# A minibinder against a Pseudomonas acetyltransferase

A leucine sits in a loop just past the end of a helix, offering a branched, oily side chain to an approaching partner. It belongs to the target, a GNAT family N-acetyltransferase from Pseudomonas. All structures and binding effects described here were computed and would need confirming by experiment.

Target sequence: MDTLRPYTLADRDLCLAIFDSNVPHYFDPIERERFSSFLMAPLGHYFVVERDGEVVACGGYLVLSDPSVAELTWGMVKNDRHGGGLGRFLTQARLDVMKSLPGVTRAYINTSQRVQGFYSTIGFAVTSVEVDGHGRGIDSVKMELTIS

Starting binder, 81 residues: MYRMGINEIPIVVKQIRELIEEYRASTDPAEKKDARERAKFLYKMLKKAVREDKGLGDKLPEFLKAIEEFKKAIEEMEAEQ

Modelled complex:
Amino acid sequence: MDTLRPYTLADRDLCLAIFDSNVPHYFDPIERERFSSFLMAPLGHYFVVERDGEVVACGGYLVLSDPSVAELTWGMVKNDRHGGGLGRFLTQARLDVMKSLPGVTRAYINTSQRVQGFYSTIGFAVTSVEVDGHGRGIDSVKMELTIS
Amino acid sequence: MYRMGINEIPIVVKQIRELIEEYRASTDPAEKKDARERAKFLYKMLKKAVREDKGLGDKLPEFLKAIEEFKKAIEEMEAEQ
């Protein structure tokens, strides 16, 4: 049974371990310090996914300065749990929350070429690409989905 | 992915205010500690961002006022330990 619950500081080391399990294929190790700092005081709302009492995924959202747009932030699944529906669960759960927010009409994500296919299956469309934008070999792929 | 590279200062200001309110409303020492530490961390980031961003223009006085407000609130939280 998969459940989404609010992140607390007690989850920080578990979330870092999930990040580490996805290095280097999905995240450049240079990003670890940025994620570690984010976890000390997450902007917006951050969550973990529990399966059978284990934290197996994490991710959040942030309503941007343009309040019609909410960004999906720092979404990841423990590496040995990929392909089991957790990524779709985490993404859909966050999108469902965004749909409930008055005035939010678009979801935004800055992801990579390694993950963009997954977000395309949900309905996100690419809006721009910056080669090596997340570090050497990992492009910055910006995507959006209308959720009104 | 880390997105703090641009003009997120108003979002940070709002979130620091929310954390201060959470601290003041809670009676649970662990919740109060969590709110205090998060507010302190974001306050440090806010001060750095405001000091280093030359493009704030007409909004600079507003942000300096928020920084002073948060300084006083954080000093009160530290004194209550």
């Amino acid at each position: 049974m998969d459940t989404l619950r609010p992140y607390t500081l007690a989850d920080r080391d578990l979330c870092l371990a999930i990040f580490d399990s996805n290095v280097p294929h999905y995240f450049d190790p240079i990003e670890r310090e940025r994620f570690s700092s984010f976890l000390m005081a997450p902007l917006g709302h951050y969550f973990v996914v529990e399966r059978d009492g284990e934290v197996v995924a994490c991710g959040g959202y942030l309503v941007l300065s343009d309040p019609s747009v909410a960004e999906l932030t720092w979404g990841m699944v423990k590496n040995d749990r990929h392909g089991g529906g957790l990524g779709r669960f985490l993404t859909q759960a966050r999108l469902d929350v965004m749909k409930s927010l008055p005035g939010v009409t678009r979801a935004y994500i800055n992801t990579s070429q390694r993950v963009q296919g997954f977000y395309s299956t949900i309905g996100f469309a690419v809006t721009s690409v910056e080669v090596d934008g997340h570090g050497r070999g990992i492009d910055s792929v910006k995507m959006e989905l209308t959720i009104s | 992915m880390y997105r703090m590279g641009i003009n997120e200062i108003p979002i940070v200001v709002k979130q620091i205010r929310e954390l201060i309110e959470e601290y003041r409303a809670s009676t649970d020492p662990a919740e109060k500690k969590d709110a205090r530490e998060r507010a302190k961390f974001l306050y440090k980031m806010l001060k750095k961002a405001v000091r280093e961003d030359k493009g704030l223009g007409d909004k600079l006085p507003e942000f300096l006022k928020a920084i002073e407000e948060f300084k006083k609130a954080i000093e009160e939280m530290e004194a209550e330990q």

That leucine, target L43, met V12 and Q15 of the binder's first helix, while binder I11 lay against target L62 and L64. The binder's second helix covered target S37, M40 and A41, and its N-terminal loop reached target R34 and H134. Each variant was built on the running best, initially this design.

## The leucine loop and its surroundings

M4D with Q15Y yielded a binder predicted to grip the target just as firmly as the running best, and the edits were not kept. Binder position 4, in the N-terminal loop, made no lasting contact either way. Q15 had hydrogen-bonded to the backbone of target P42 and G44, whereas tyrosine only rested on target L43 and G44. The binder shifted, and new contacts, including a hydrogen bond from its E8 to target S65, may have compensated.

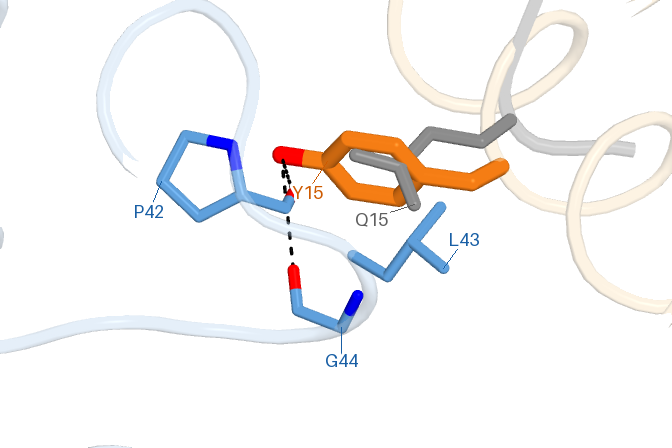
Q15Y beside target P42, L43 and G44, with the old side chain gray, the new one orange and target residues blue. In every panel, a dashed line is a polar contact in that particular model; the text follows the consensus of the predictions, so the two can differ.

With M4K and L42Y in place, the binder was predicted to underperform the running best. Binder M4 had not engaged the target, while L42, in the second helix, had touched target A41. A bulky phenol may have fitted poorly there, but no dependable pose emerged to show it.

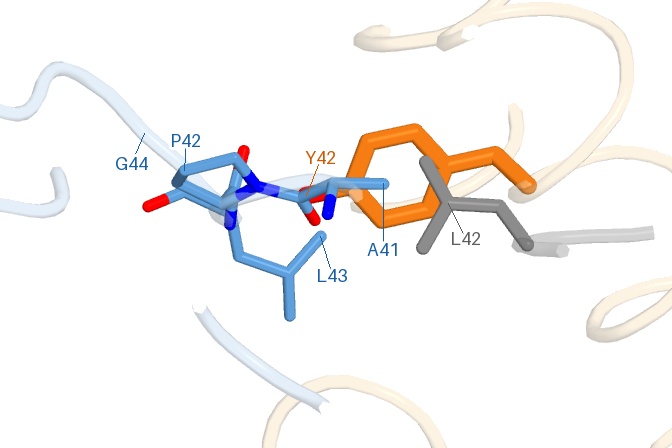
L42Y near target A41, P42, L43 and G44.

With Y2I, R3S, Q15H and L42F in place, predicted binding fell. Binder Y2 had leaned on target R34 and bonded to it through its own backbone, while R3 had no steady partner. The edits also replaced the amide of binder Q15 and enlarged the side chain facing target A41. The variant could not be placed reliably, leaving the cause open.

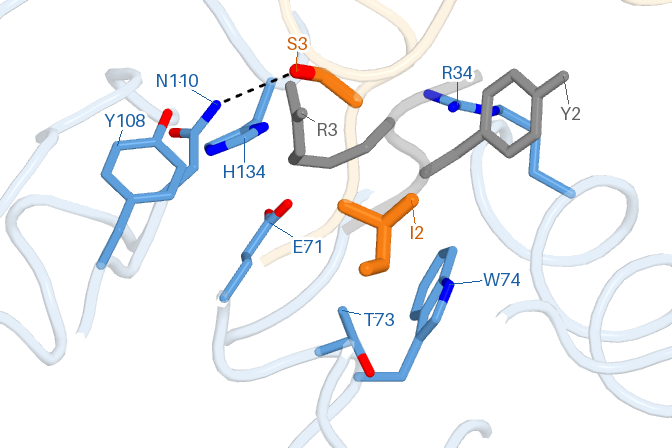
Y2I and R3S with target residues including R34, W74 and H134.

## The helices and the N-terminal loop

The next variant, carrying E8S, V12L and R38V, was expected to bind more weakly than the running best. In the binder's first helix, E8 had grazed target S65 and V12 had met target L43; in the second, R38 had lain against target A41. Leucine may have crowded position 12, or valine fallen short at 38, though the binding geometry was uncertain.

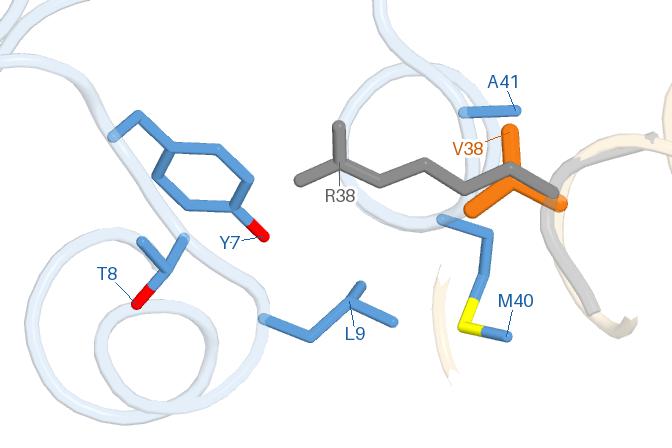
R38V, laid onto the earlier pose, near target L9, M40 and A41.

Predicted binding by the R3L, I11S variant trailed that of the running best. Binder R3 had no regular contact to lose, but I11 had covered target L62 and L64. Small, polar serine is a poor partner for leucines, a plausible explanation that no trustworthy pose was available to check.

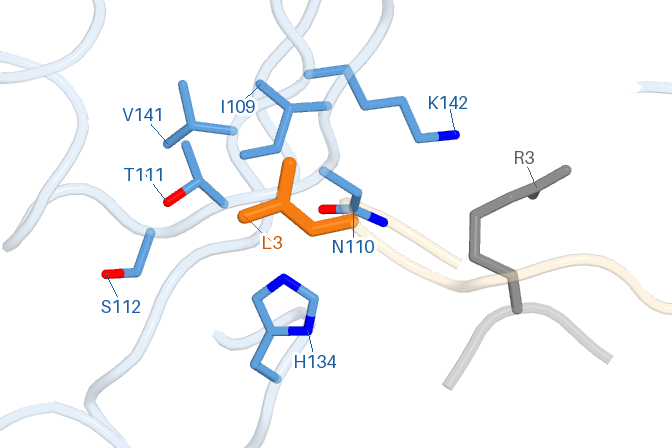
R3L, laid onto the earlier pose, near target N110, T111 and H134.

The complex with the M1E, I11L, L42I variant was modelled as less tight than that of the running best. Glutamate put a charge where binder M1 had touched target H134. The other edits rearranged the branching of side chains that had faced target L62, L64 and A41. With the pose unresolved, charge and shape could not be told apart as causes.

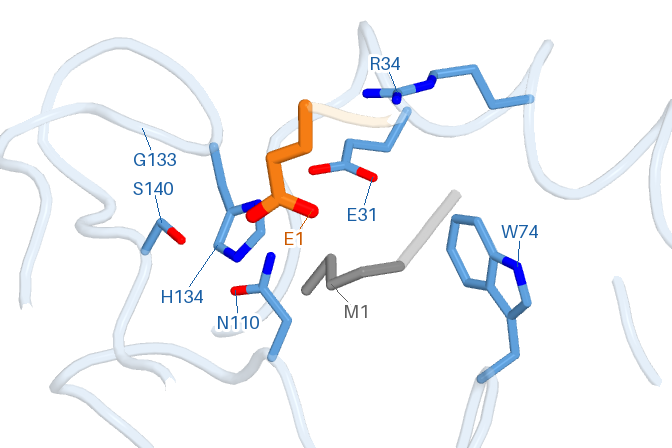
M1E, laid onto the earlier pose, near target E31, R34 and H134.

## Around the target's serines

R38Q with F41H yielded a binder predicted to grip the target more firmly, and it became the running best. Both positions lie in the binder's second helix. The pose moved, and glutamine kept arginine's contact with target A41. Histidine, like phenylalanine, covered target S37, M40 and A41, but also hydrogen-bonded to the side chain and backbone of S37. A polar ring plausibly suited this partly polar surface, although neither edit was tested alone.

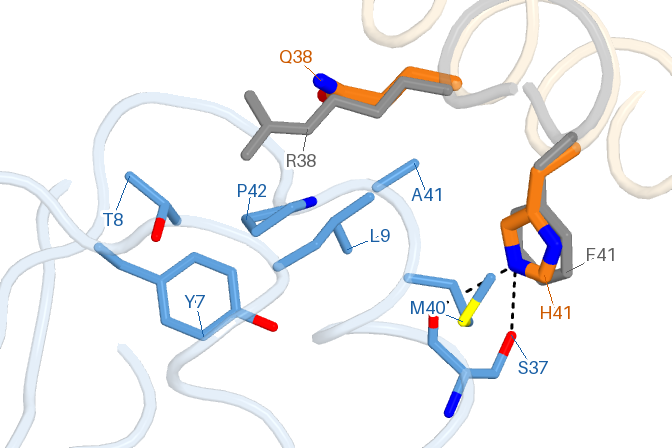
F41H and R38Q near target S37, M40 and A41.

With R3S, E8Q, I11D and L42I in place, the binder was predicted to underperform the running best by a wide margin. Binder R3 and E8 had made little contact, whereas L42 had met target A41 and L43. Aspartate replaced binder I11, the partner of target L62 and L64. Burying a carboxylate against leucines is costly and may have contributed, but no convincing pose was found.

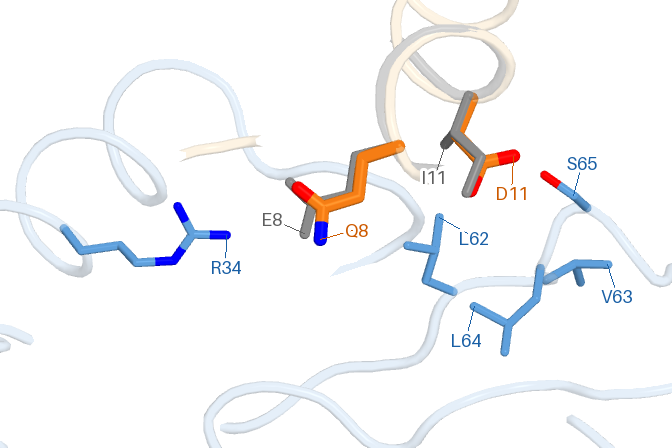
I11D and E8Q, laid onto the earlier pose, near target L62, L64 and S65.

With Y2E, N7D and H41F in place, predicted binding stayed level, and the running best was retained. The pose changed: where binder Y2 had rested on target R34, glutamate formed a salt bridge with target R94, a hydrogen bond to Y119 and backbone pairing with W74 and G75. Binder M1 also reached target N22, Y26 and F27. However, loop position 7 lost its backbone bond to target S65, and position 41 its bonds to target S37. Gains and losses may have cancelled.

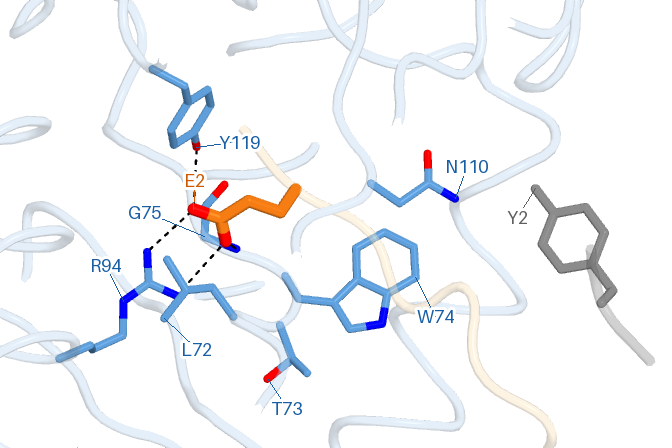
Y2E near target W74, G75, R94 and Y119, with the old binder laid onto the new pose.

## The N-terminus and the leucine patch

A variant combining M1E, Y2F, V12P and Q38M was expected to bind far more weakly than the running best. Binder M1 had brushed target H134, Y2 had met target R34, and Q38 had touched target A41. Proline, which lacks a backbone NH, may have distorted the first helix where V12 had faced target L43, though the pose was too uncertain to tell.

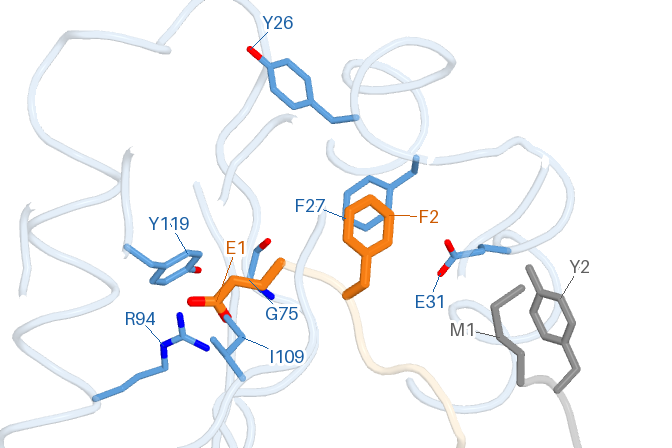
M1E and Y2F, laid onto the earlier pose, near target Y26, F27 and R94.

Predicted binding by the M1F, Y2M, H41Y, L42M variant surpassed that of the running best, and these edits were carried forward. Binder F1 only skimmed target R34, but flexible, nonpolar M2 left that arginine for target L43 and L62. Binder Y41 retained a hydrogen bond to target S37, and M42 kept leucine's contacts with target A41 and L43. Elsewhere, binder D34 bonded to the backbone of target L9, I11 traded target L62 for L43, and N7 lost its bond to target S65. The hydrophobic contact at position 2 may have helped, but its share was not isolated.

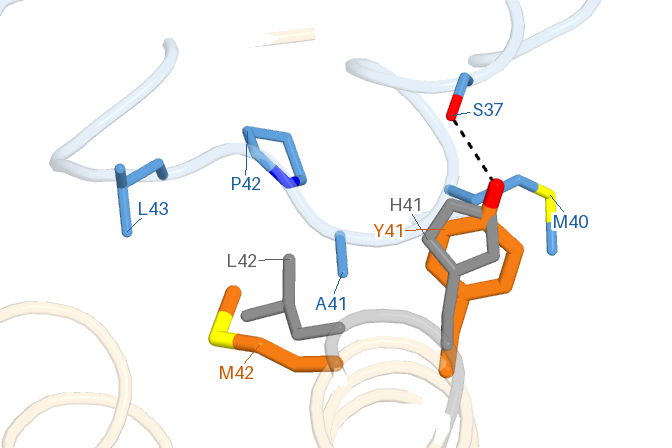
H41Y and L42M near target S37, M40, A41 and L43.

The complex with the F1Y, M2N, Q15L variant was modelled as much looser than that of the running best. Binder F1 had hardly engaged the target. Asparagine, however, was polar where M2 had met target leucines, and leucine could not reproduce the bonds from binder Q15 to target P42 and G44. Either mismatch could have mattered; no reliable pose distinguished them.

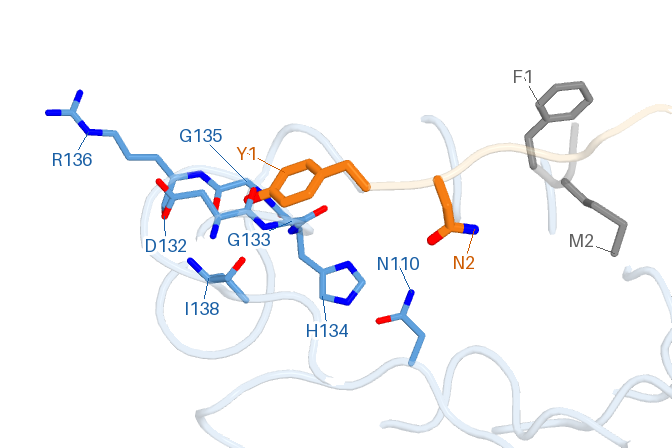
F1Y and M2N, laid onto the earlier pose, near target N110, G133 and H134.

V12P with Q15R yielded a binder predicted to grip the target far less firmly than the running best. Both first-helix positions had touched target L43. Proline again threatened the helix, and long, charged arginine replaced an amide that had reached the target's backbone. These explanations remained inferences, since the variant's placement was doubtful.

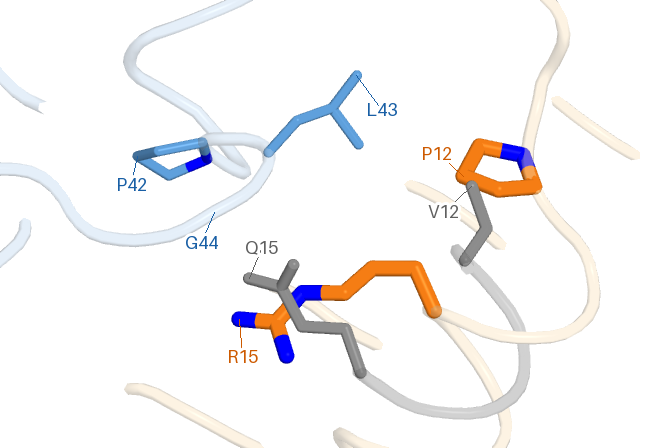
Q15R and V12P beside target P42, L43 and G44.

## The edges of the interface

With N7T, Q15Y and Q38I in place, the binder was predicted to fall well short of the running best, and it found no clear pose. Binder N7 had grazed target S65, Q38 had met target L9 and A41, and Q15 had bonded to the leucine loop. Because Q15Y had been tolerated in the first variant, the accompanying edits or the changed background probably mattered.

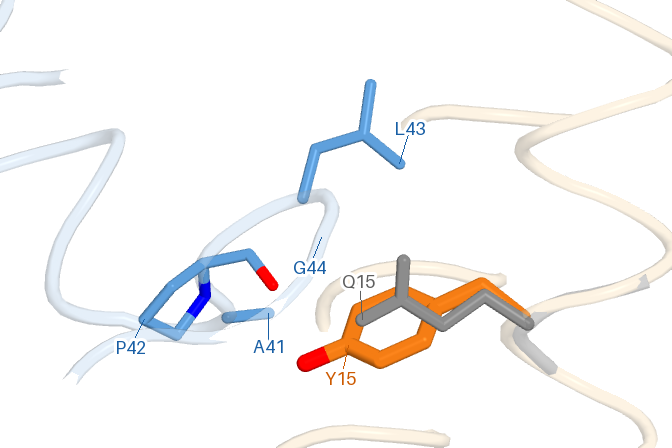
Q15Y, laid onto the earlier pose, near target P42, L43 and G44.

With Q15N, Y41F and M42L in place, predicted binding fell sharply. The shorter amide at binder position 15 still bonded to target G44 but no longer to P42. Phenylalanine, lacking a hydroxyl, lost the bond to target S37, while leucine preserved methionine's contacts. Binder D34 also let go of target L9, and I11 returned from target L43 to L62. The lost hydrogen bonds together offered a plausible explanation.

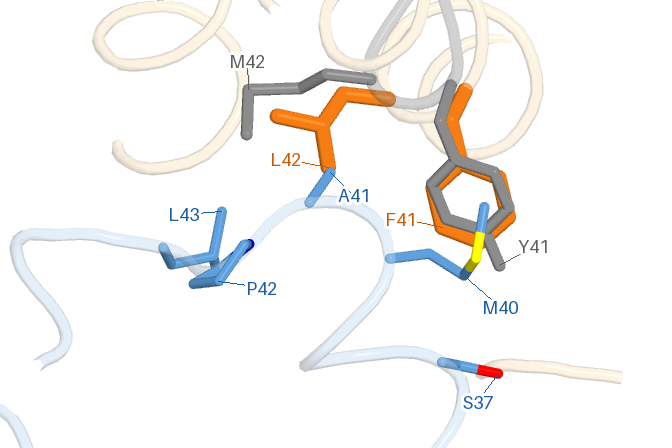
Y41F and M42L near target S37, M40, A41 and L43.

The variant with F1Y, D34T, E37L and Q38L was expected to bind far more weakly than the running best. Binder F1 had only brushed target R34. The other positions, all in the second helix, had faced target L9, with binder D34 also touching target T8 and bonding to the L9 backbone. Disturbing this polar edge may have hurt, but the model gave no firm pose.

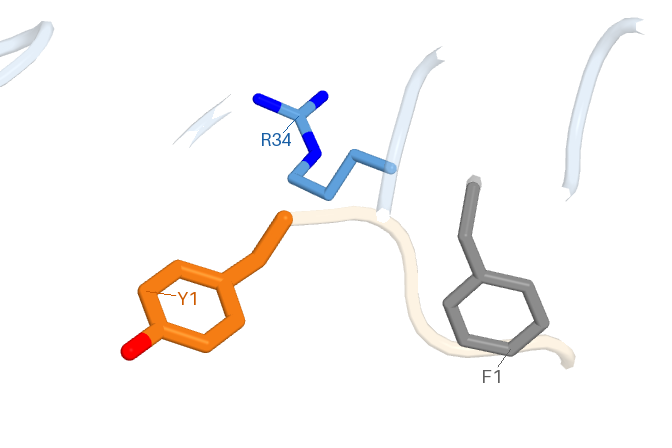
F1Y, laid onto the earlier pose, beside target R34.

Predicted binding by the N7Q, I11V, V12A variant far surpassed that of the running best, which it replaced. Where binder N7 had scarcely reached target S65, the longer glutamine lay on target L64 and hydrogen-bonded to S65 and the D66 backbone, while its own backbone paired with that of S65. Binder V11 moved from target L43 to L62 and L64, and A12 stayed on L43. As the pose shifted, contact with target L9 was lost, but binder F1 gained target F27, T111 and backbone pairing with W74. The smaller side chains may have let the helix reseat, although no single edit could be credited.

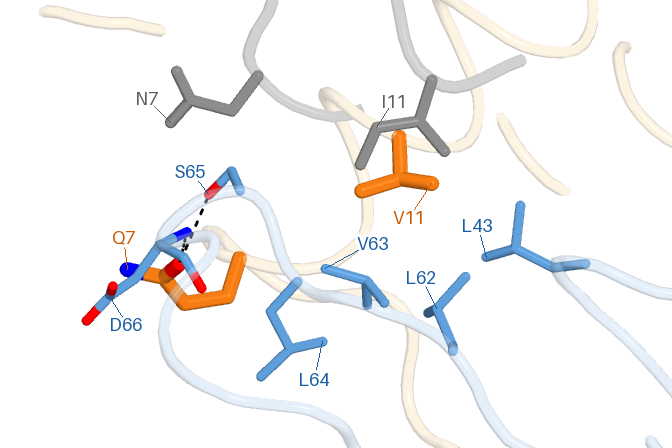
I11V and N7Q near target L62, L64, S65 and D66.

## What the target wants

The last variant was the best overall, with a confidently modelled interface and predicted binding far above the start. It carried M1F, Y2M, N7Q, I11V, V12A, R38Q, F41Y and L42M.

Final sequence: FMRMGIQEIPVAVKQIRELIEEYRASTDPAEKKDAREQAKYMYKMLKKAVREDKGLGDKLPEFLKAIEEFKKAIEEMEAEQ

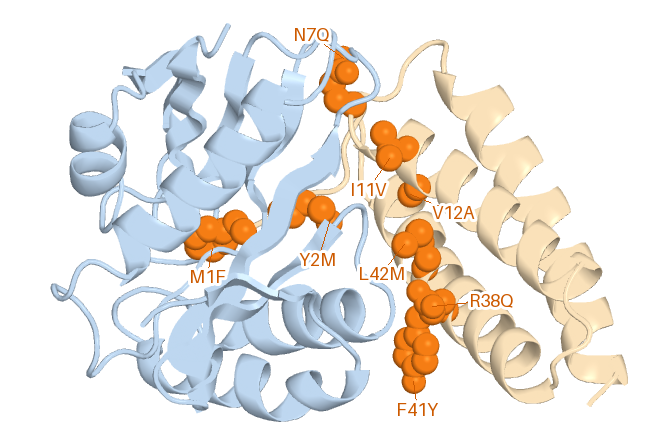
The final complex, with the target pale blue, the binder pale orange and side chains that differ from the start as orange spheres.

The predictions favored a hydrophobic center: small nonpolar binder residues at 11 and 12 against target L62, L64 and L43, and methionines at 42 and 45 around target A41. At the N-terminus, they favored an aromatic F1 against target F27 and H134, and a flexible M2 against target F38, L43, T73 and W74. Binder R3 added a salt bridge to target E31, though it lay near the like-charged target R34.

Around this center, the models favored glutamines at binder positions 7 and 15, long enough to bond to the target's loops at S65 and D66 and at P42 and G44. A polar ring at binder position 41 accompanied predicted gains, although the final Y41 rested on target M40 without its earlier bond to S37.

The predictions argued against serine or aspartate at binder position 11, proline at 12, asparagine at 2 and aromatic rings at 42. Each appeared only alongside other edits, so these remain cautions rather than isolated effects.